Nanobody replacements at the S100-A13 interface

The starting design was a 124-residue nanobody against protein S100-A13. All the complexes described here were modelled, so both the structures and the binding outcomes are predictions, not measurements.

Target: MAAAAEPLTELEVAIETVVTTFFTFAGQEGRKGSLSINEFKELATQQLPHLLKDVGSLDEKMRSLDVNQDSELKFNEYWRLIGELAKEIRKEKALEIRKK

Starting nanobody: QVQLQESGGGLVQAGGSLRLSCAASEHKVVINAAGWFRQAPGKEREFVAAIRVIGDSTYYADSVKGRFTISRDNAKRTQYLQMSSLKPEDTAVYYCAAALRGYYLDSEADYDYWGQGTQVTVSS

Structure prediction before any mutation:
Amino acid sequence: MAAAAEPLTELEVAIETVVTTFFTFAGQEGRKGSLSINEFKELATQQLPHLLKDVGSLDEKMRSLDVNQDSELKFNEYWRLIGELAKEIRKEKALEIRKK
Amino acid sequence: QVQLQESGGGLVQAGGSLRLSCAASEHKVVINAAGWFRQAPGKEREFVAAIRVIGDSTYYADSVKGRFTISRDNAKRTQYLQMSSLKPEDTAVYYCAAALRGYYLDSEADYDYWGQGTQVTVSS
């Protein structure tokens, strides 16, 4: 058996996956360390097709997240999207509880 | 999807060194960890080393600790295994692997993509 540190928990792996997802798509064009519009669209369609299915325009969504309007999403702006999606999931859970 | 290709295997004298490389295809598959396993004839495949993509934490089997070093160039999506002070018991086919999640890095069941393997033979 390998002598390894304690494994990451499921929540820690989930957070890690959010981070590795950003860096997997960022920096192929435009600035390194940020998502261009094309990279954002690729990330959204490949990694978030179900959670972003109700978004009418990814261009409009990016503009809403892009605080300084430089046509790129930094990690903090990407993280805000993650938080918005988490809030939508929480809303659905709250509705489920009230039905019972 | 992701194809992994090992290189750098071969025949080496005991006490010698080899460096294995593993390159991934250019597909944008999100992985959290990369690893190396090995299988000697007549034995089960065993864990050798692993590295997390974020933070660069490394993990080693006791049998190779201090002699082998895993590393990764994330921009190239390439992982390396530097093997030093090689012994005849290191003779095996070495496989690189990639894990989407990486909960238990020493468990081959946690790895989603595998290379075809490269032979390392250490003569006495």
């Amino acid at each position: 058996m390998a002598a390894a540190a304690e494994p990451l928990t499921e929540l820690e792996v989930a957070i890690e996956t959010v981070v590795t997802t950003f860096f997997t798509f960022a920096g192929q064009e435009g600035r390194k360390g940020s998502l261009s519009i094309n990279e954002f669209k690729e990330l959204a369609t490949q990694q978030l097709p179900h959670l972003l299915k109700d978004v009418g325009s990814l261009d409009e969504k990016m503009r809403s997240l892009d605080v300084n309007q430089d046509s790129e999403l930094k990690f903090n702006e990407y993280w805000r999207l993650i938080g918005e999606l988490a809030k939508e999931i929480r809303k659905e859970k709250a509705l489920e509880i009230r039905k019972k | 999807q992701v194809q992994l290709q090992e290189s750098g295997g071969g025949l080496v004298q005991a006490g010698g060194s080899l460096r294995l490389s593993c390159a991934a295809s250019e597909h944008k598959v999100v992985i959290n960890a990369a690893g190396w396993f090995r299988q000697a004839p007549g034995k089960e495949r065993e864990f050798v080393a692993a590295i997390r993509v974020i933070g660069d934490s490394t993990y080693y089997a006791d049998s190779v600790k201090g002699r082998f070093t895993i590393s990764r160039d994330n921009a190239k999506r390439t992982q390396y295994l530097q093997m030093s002070s090689l012994k005849p018991e290191d003779t095996a086919v070495y496989y690189c692997a990639a894990a989407l999640r990486g909960y238990y890095l020493d468990s081959e069941a946690d790895y989603d993509y595998w290379g075809q393997g490269t032979q390392v033979t250490v003569s006495s």

Numbering runs sequentially along each chain, without an antibody scheme. The nanobody sat mainly on the target's first helix and the loop before it. In CDR1, Lys28 formed a salt bridge with target Glu42, Val30 lay against target Thr20, Thr21 and Thr24, and Asn32 hydrogen-bonded to target Thr17 and Thr20. In CDR2, Arg52 paired with target Glu16, Ile54 covered target Val19 and Thr20, and Tyr59 met target Ala4. CDR3 placed Arg101, Tyr103 and Tyr104 along the target's Pro7 to Val13 stretch.

Each round made replacements in the nanobody and was compared with the working design, meaning the best so far.

1. Valine in place of Arg52 was predicted to destabilize the complex severely. The arginine had rested on target Leu8 and formed a salt bridge with Glu16, and the variant had no reliable pose. A short, uncharged side chain presumably could not serve that acidic site.

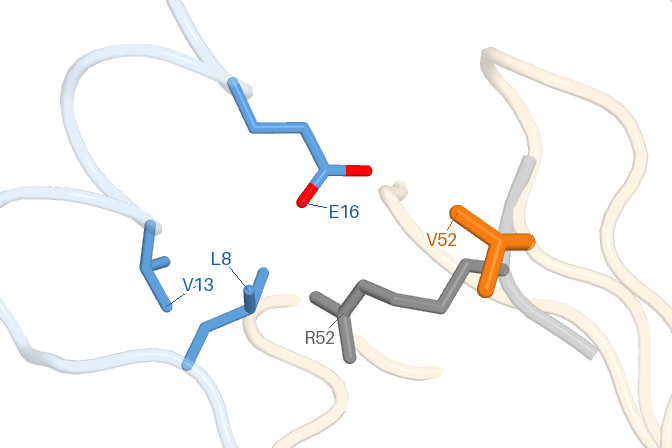
Valine in place of Arg52 near target Leu8, Val13 and Glu16, with the old side chain gray, the new one orange and target residues blue. Only one of the repeated predictions is pictured each time, with dashes for its possible hydrogen bonds; only those that persist from model to model count as bonds in the text.

2. Threonine in place of Asn32 ranked far worse. Asparagine had lain against target Glu16 while hydrogen-bonding to Thr17 and Thr20. The variant could not be placed with confidence, which suggests that polarity alone was insufficient and the amide's reach and geometry mattered.

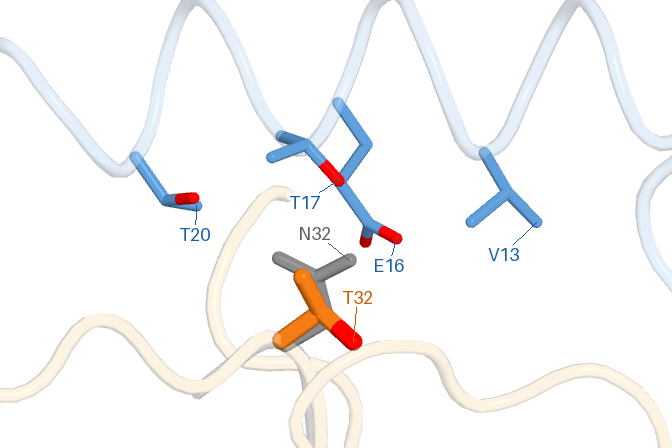
Threonine in place of Asn32, with target Glu16, Thr17 and Thr20.

3. Histidine in place of Val30, threonine in place of Ile31 and histidine in place of Arg101 were together predicted to be strongly deleterious. Val30 had fitted against the target's threonines, Ile31 had grazed Thr20, and Arg101 had covered Val13. No dependable pose emerged, and this round alone could not apportion the loss.

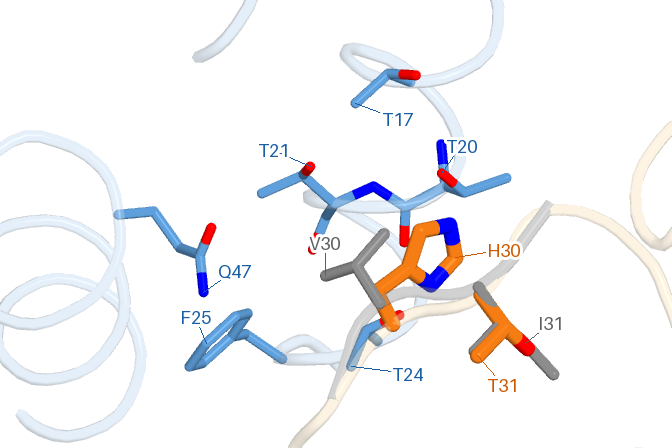
Histidine in place of Val30 and threonine in place of Ile31, overlaid on the earlier pose beside target Thr20, Thr21 and Thr24.

4. Threonine in place of Val29 was predicted to be neutral. Both side chains only brushed target Thr24, although the nanobody's Lys28 lost its contact with target Gln28. So peripheral a position apparently tolerated a polar residue of similar shape. The replacement was not kept.

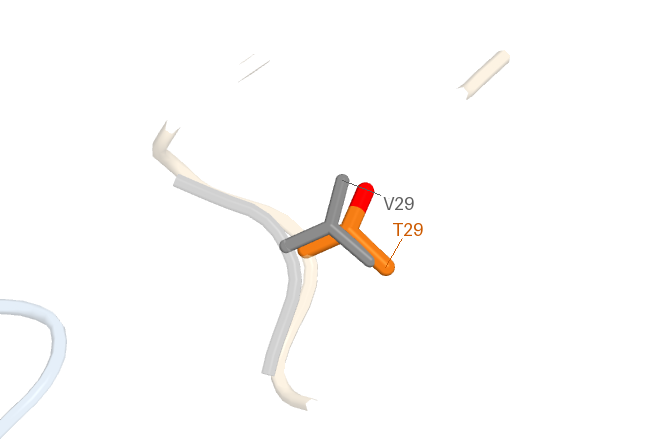
Threonine in place of Val29, with no target residue near enough to draw.

5. With glutamate in place of Val30, the nanobody was expected to be a much weaker binder. Valine's fit against target Thr20, Thr21 and Thr24 gave way to an uncertain pose. A longer, charged side chain probably suited this snug, uncharged patch poorly.

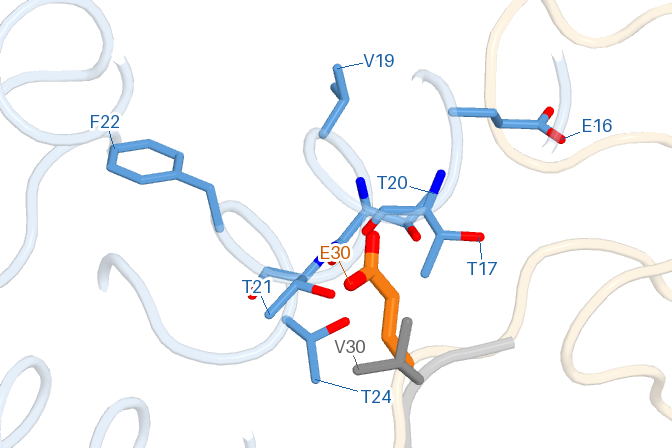
Glutamate in place of Val30, overlaid on the earlier pose near target Thr20, Thr21 and Thr24.

6. Arginine in place of Tyr103 was predicted to stabilize the complex and entered the working design. Tyrosine had simply leaned on target Glu10 and Val13. Arginine retained those contacts, touched Thr9, hydrogen-bonded to the Leu8 backbone and formed a salt bridge with Glu10, as the nanobody's Arg101 now did too. Matching this acidic end of the helix with positive charge likely explained the gain.

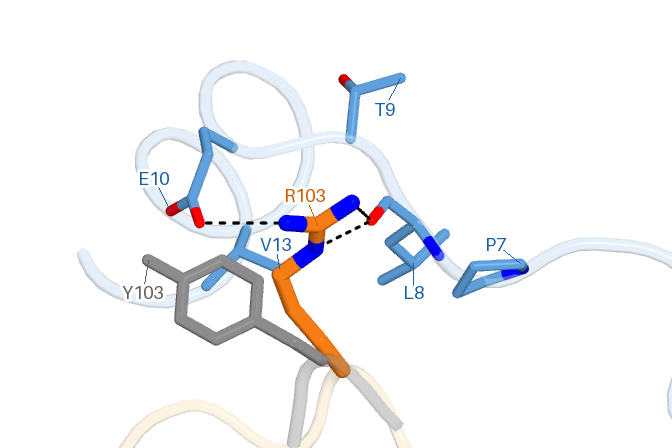
Arginine in place of Tyr103, with target Leu8, Thr9, Glu10 and Val13.

7. Histidine in place of Val29, alanine in place of Asn32 and tyrosine in place of Asp106 ranked far worse as a set, and no convincing pose was found. Val29 and Asp106 had hardly reached the target. Losing Asn32's hydrogen bonds was therefore the likeliest cause, though it was not isolated.

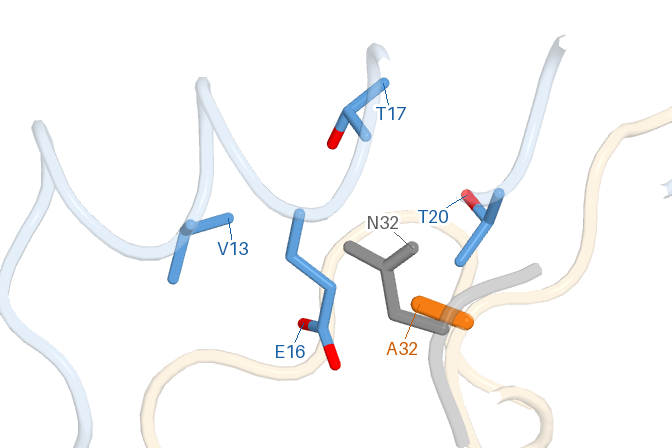
Alanine in place of Asn32, with target Glu16, Thr17 and Thr20.

8. Lysine in place of Arg52 was predicted to bind far worse. The positive charge remained, yet the variant had no settled pose. Taken with round 1, this suggested that the site by target Leu8 and Glu16 needed arginine's length and its flat guanidinium group, which can donate hydrogen bonds in several directions.

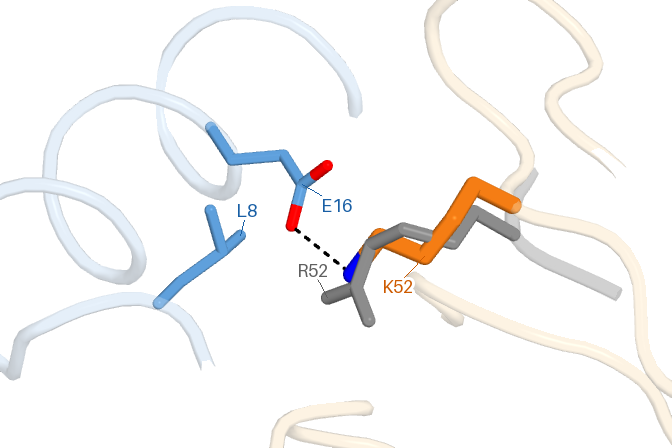
Lysine in place of Arg52, with target Leu8 and Glu16.

9. Histidine in place of Val30, this time alone, was predicted to be highly destabilizing. No trustworthy pose remained, so this replacement may have sufficed for the loss in round 3. Like glutamate, the ring was probably too large and polar for valine's seat among the target's threonines.

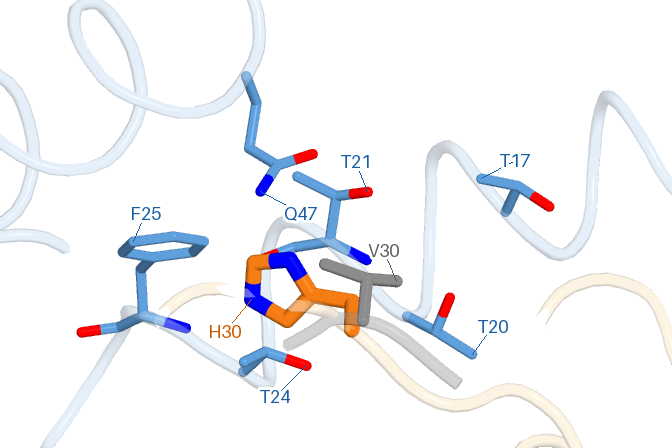
Histidine in place of Val30, overlaid on the earlier pose beside target Thr20, Thr21 and Thr24.

10. Valine in place of Ile54 with arginine in place of Gly55 ranked better, and both were carried forward. Valine covered target Val19 and Thr20 as isoleucine had. Glycine had made no lasting contact, whereas Arg55 joined Arg52 in pairing with target Glu16. That salt bridge was a plausible source of the gain, but neither replacement was tested alone.

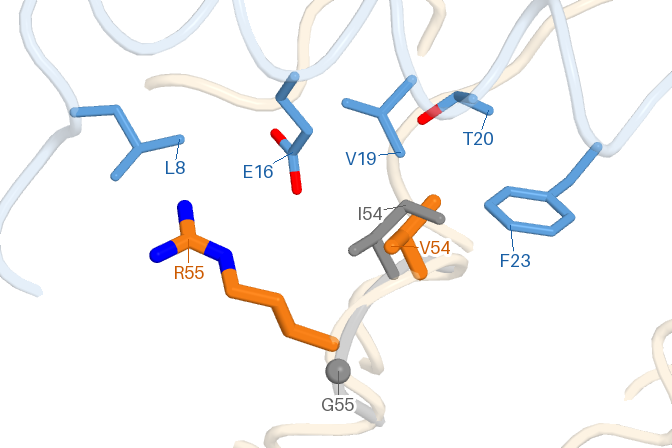
Valine in place of Ile54 and arginine in place of Gly55, with target Glu16, Val19 and Thr20.

11. Leucine in place of Arg101 with isoleucine in place of Asp106 left the ranking about level and was not adopted. Leucine still covered target Val13 but gave up the Glu10 salt bridge, while position 106 traded contact with target Ala4 for a glancing touch on Ala2. Elsewhere, the nanobody's Asp62 met target Met1, and Arg103 gained a backbone-to-backbone hydrogen bond with target Leu8. Arg101's charge thus seemed dispensable in this setting.

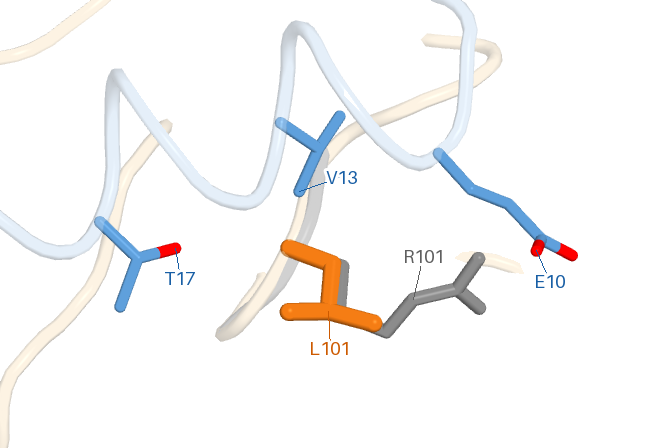
Leucine in place of Arg101, with target Glu10, Val13 and Thr17.

12. Glycine in place of Asp56 and isoleucine in place of Asp106 were jointly predicted to be neutral, and neither was kept. Position 56 stayed clear of the target, and Ile106 only skimmed the Ala4 that aspartate had rested on. The nanobody's Arg103 shifted from target Thr9 toward Leu8, again adding a backbone hydrogen bond, without evident benefit.

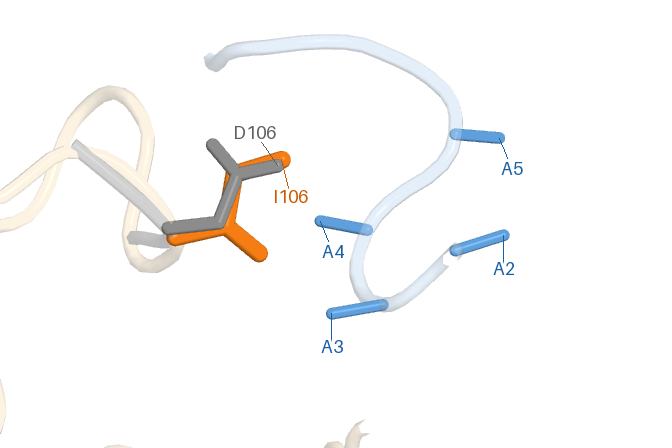
Isoleucine in place of Asp106, beside target Ala2 through Ala5.

13. Alanine in place of Asn32 with phenylalanine in place of Arg103 was expected to give a far weaker binder. The pose became unreliable, and neither new side chain could supply the old polar links to target Thr17, Thr20 and Glu10. Since the starting design had accommodated an aromatic ring at 103, Ala32 was the stronger suspect.

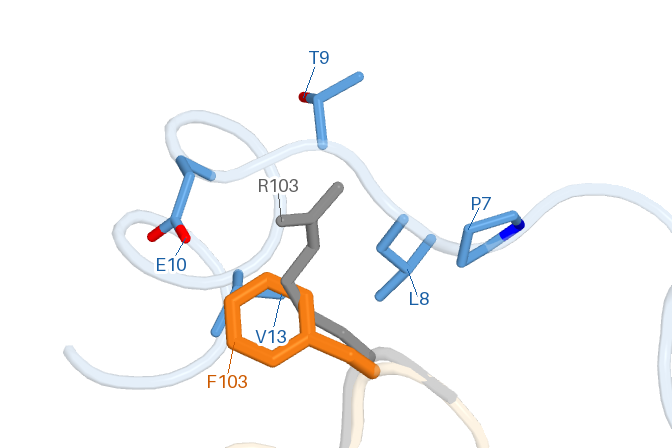
Phenylalanine in place of Arg103, with target Leu8, Glu10 and Val13.

14. Isoleucine in place of Val30 with proline in place of Arg103 was predicted to bind worse. Isoleucine kept the threonine contacts and also reached target Phe25 and Gln47. Proline lay against target Leu8, with a hydrogen bond between their backbones, but abandoned Thr9, Glu10 and Val13. The nanobody's Tyr59 and Arg77 also lost contacts. The missing salt bridge may have outweighed any gain, leaving isoleucine's own effect unknown.

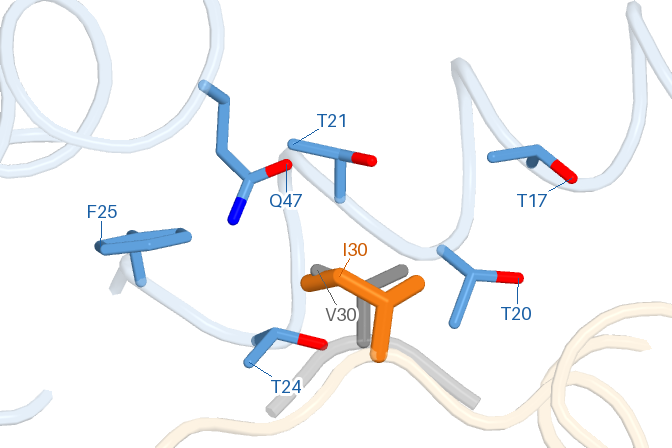
Isoleucine in place of Val30, with target Thr20, Thr21, Thr24, Phe25 and Gln47.

15. Leucine in place of Tyr59, glutamate in place of Leu105 and isoleucine in place of Asp106 were predicted to be beneficial, and all joined the working design. Their own contacts did not explain it: Leu59 and Ile106 merely grazed the target's N-terminal alanines, and Glu105 made no steady contact. However, the nanobody's Tyr104 now spread onto target Ala5 and Glu6, and Arg103 gained the backbone-to-backbone bond with Leu8, while Arg52 left Leu8 and Arg103 left Thr9. The target's loop may have settled better against CDR3.

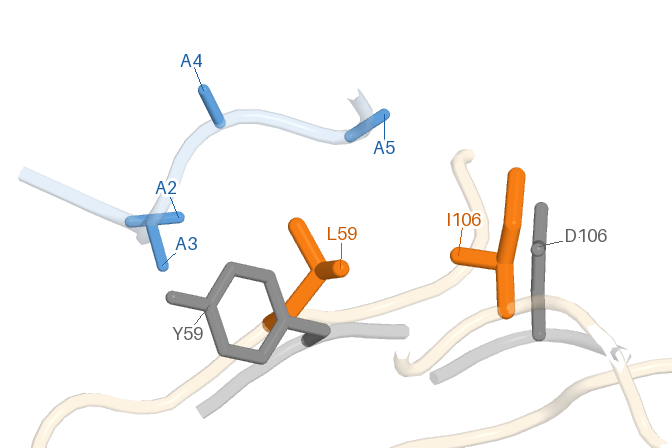
Isoleucine in place of Asp106 and leucine in place of Tyr59, beside target Ala2 through Ala5.

16. Tryptophan in place of Gly102 with aspartate in place of Arg103 ranked much worse. Glycine had just touched target Leu8, and arginine had paired with Glu10. The variant lacked a credible pose. Crowding by tryptophan, repulsion between aspartate and Glu10, or both could have been responsible.

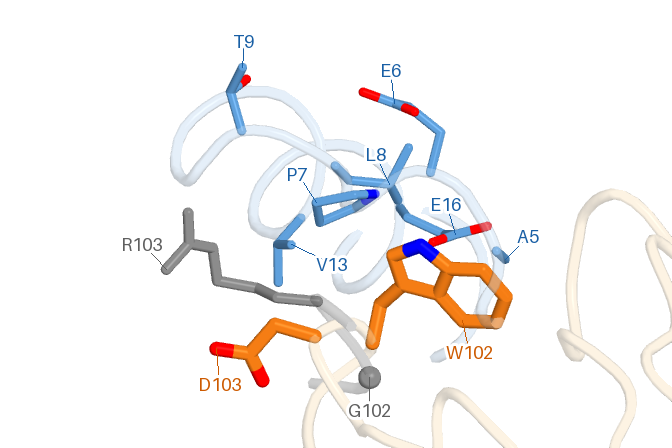
Aspartate in place of Arg103 and tryptophan in place of Gly102, with target Pro7, Leu8, Thr9 and Val13.

17. Glutamine in place of Arg55 with glycine in place of Arg101 was predicted to destabilize the complex greatly. They removed charges facing target Glu16 and Glu10, and the pose became uncertain. Leucine had been tolerated at 101, so uncovering target Val13 or loosening CDR3 may have mattered more there than charge. Glutamine's share was unresolved.

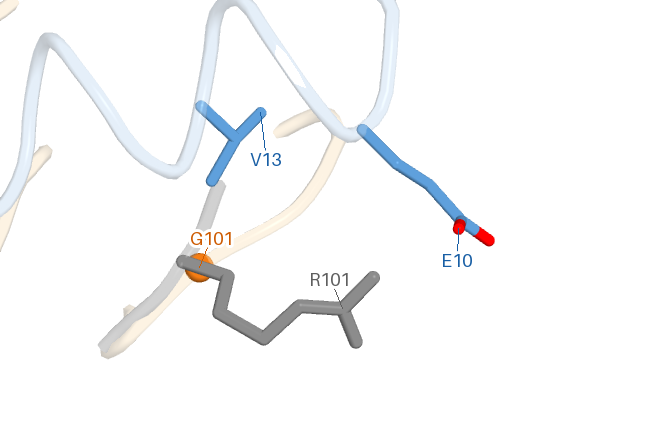
Glycine in place of Arg101, with target Glu10 and Val13.

18. Alanine in place of Tyr104 was predicted to bind far worse. Tyrosine had spanned target Ala5, Glu6 and Pro7, whereas alanine reached only Pro7. The broad ring seemed important for holding that loop.

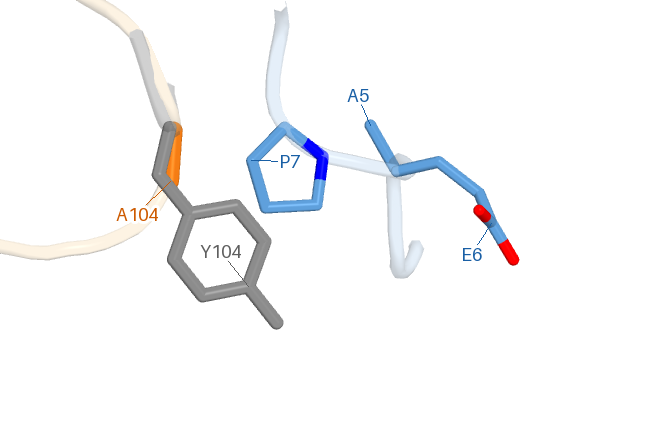
Alanine in place of Tyr104, with target Ala5, Glu6 and Pro7.

The best design overall came from round 15. It carried Val54, Arg55, Leu59, Arg103, Glu105 and Ile106, had a confidently modelled interface, and ranked far better than the start.

Final nanobody: QVQLQESGGGLVQAGGSLRLSCAASEHKVVINAAGWFRQAPGKEREFVAAIRVVRDSTLYADSVKGRFTISRDNAKRTQYLQMSSLKPEDTAVYYCAAALRGRYEISEADYDYWGQGTQVTVSS

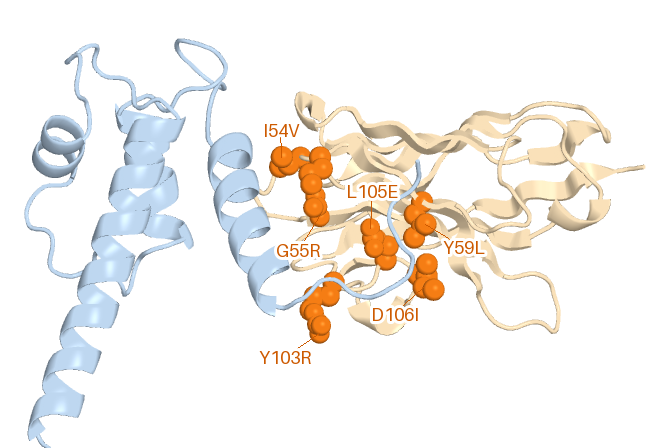
The whole final complex, with the target pale blue, the nanobody pale orange and side chains that differ from the start as orange spheres.

For this target, the predictions favored arginines facing the acidic residues of the first helix: nanobody positions 52 and 55 at target Glu16, and 103 at Glu10 and the Leu8 backbone. Position 101 appeared to need a side chain covering target Val13, with charge optional. The favored design also had a compact hydrophobic residue at 30 against the target's threonines, asparagine at 32 for hydrogen bonds to target Thr17 and Thr20, a small aliphatic residue at 54 over target Val19, and tyrosine at 104 along the N-terminal loop. Lys28 kept its salt bridge to target Glu42, though it was never varied. The predictions argued against histidine or glutamate at 30, replacing Asn32, even lysine at 52, and trimming 104 to alanine, and less directly against giving up arginine at 103.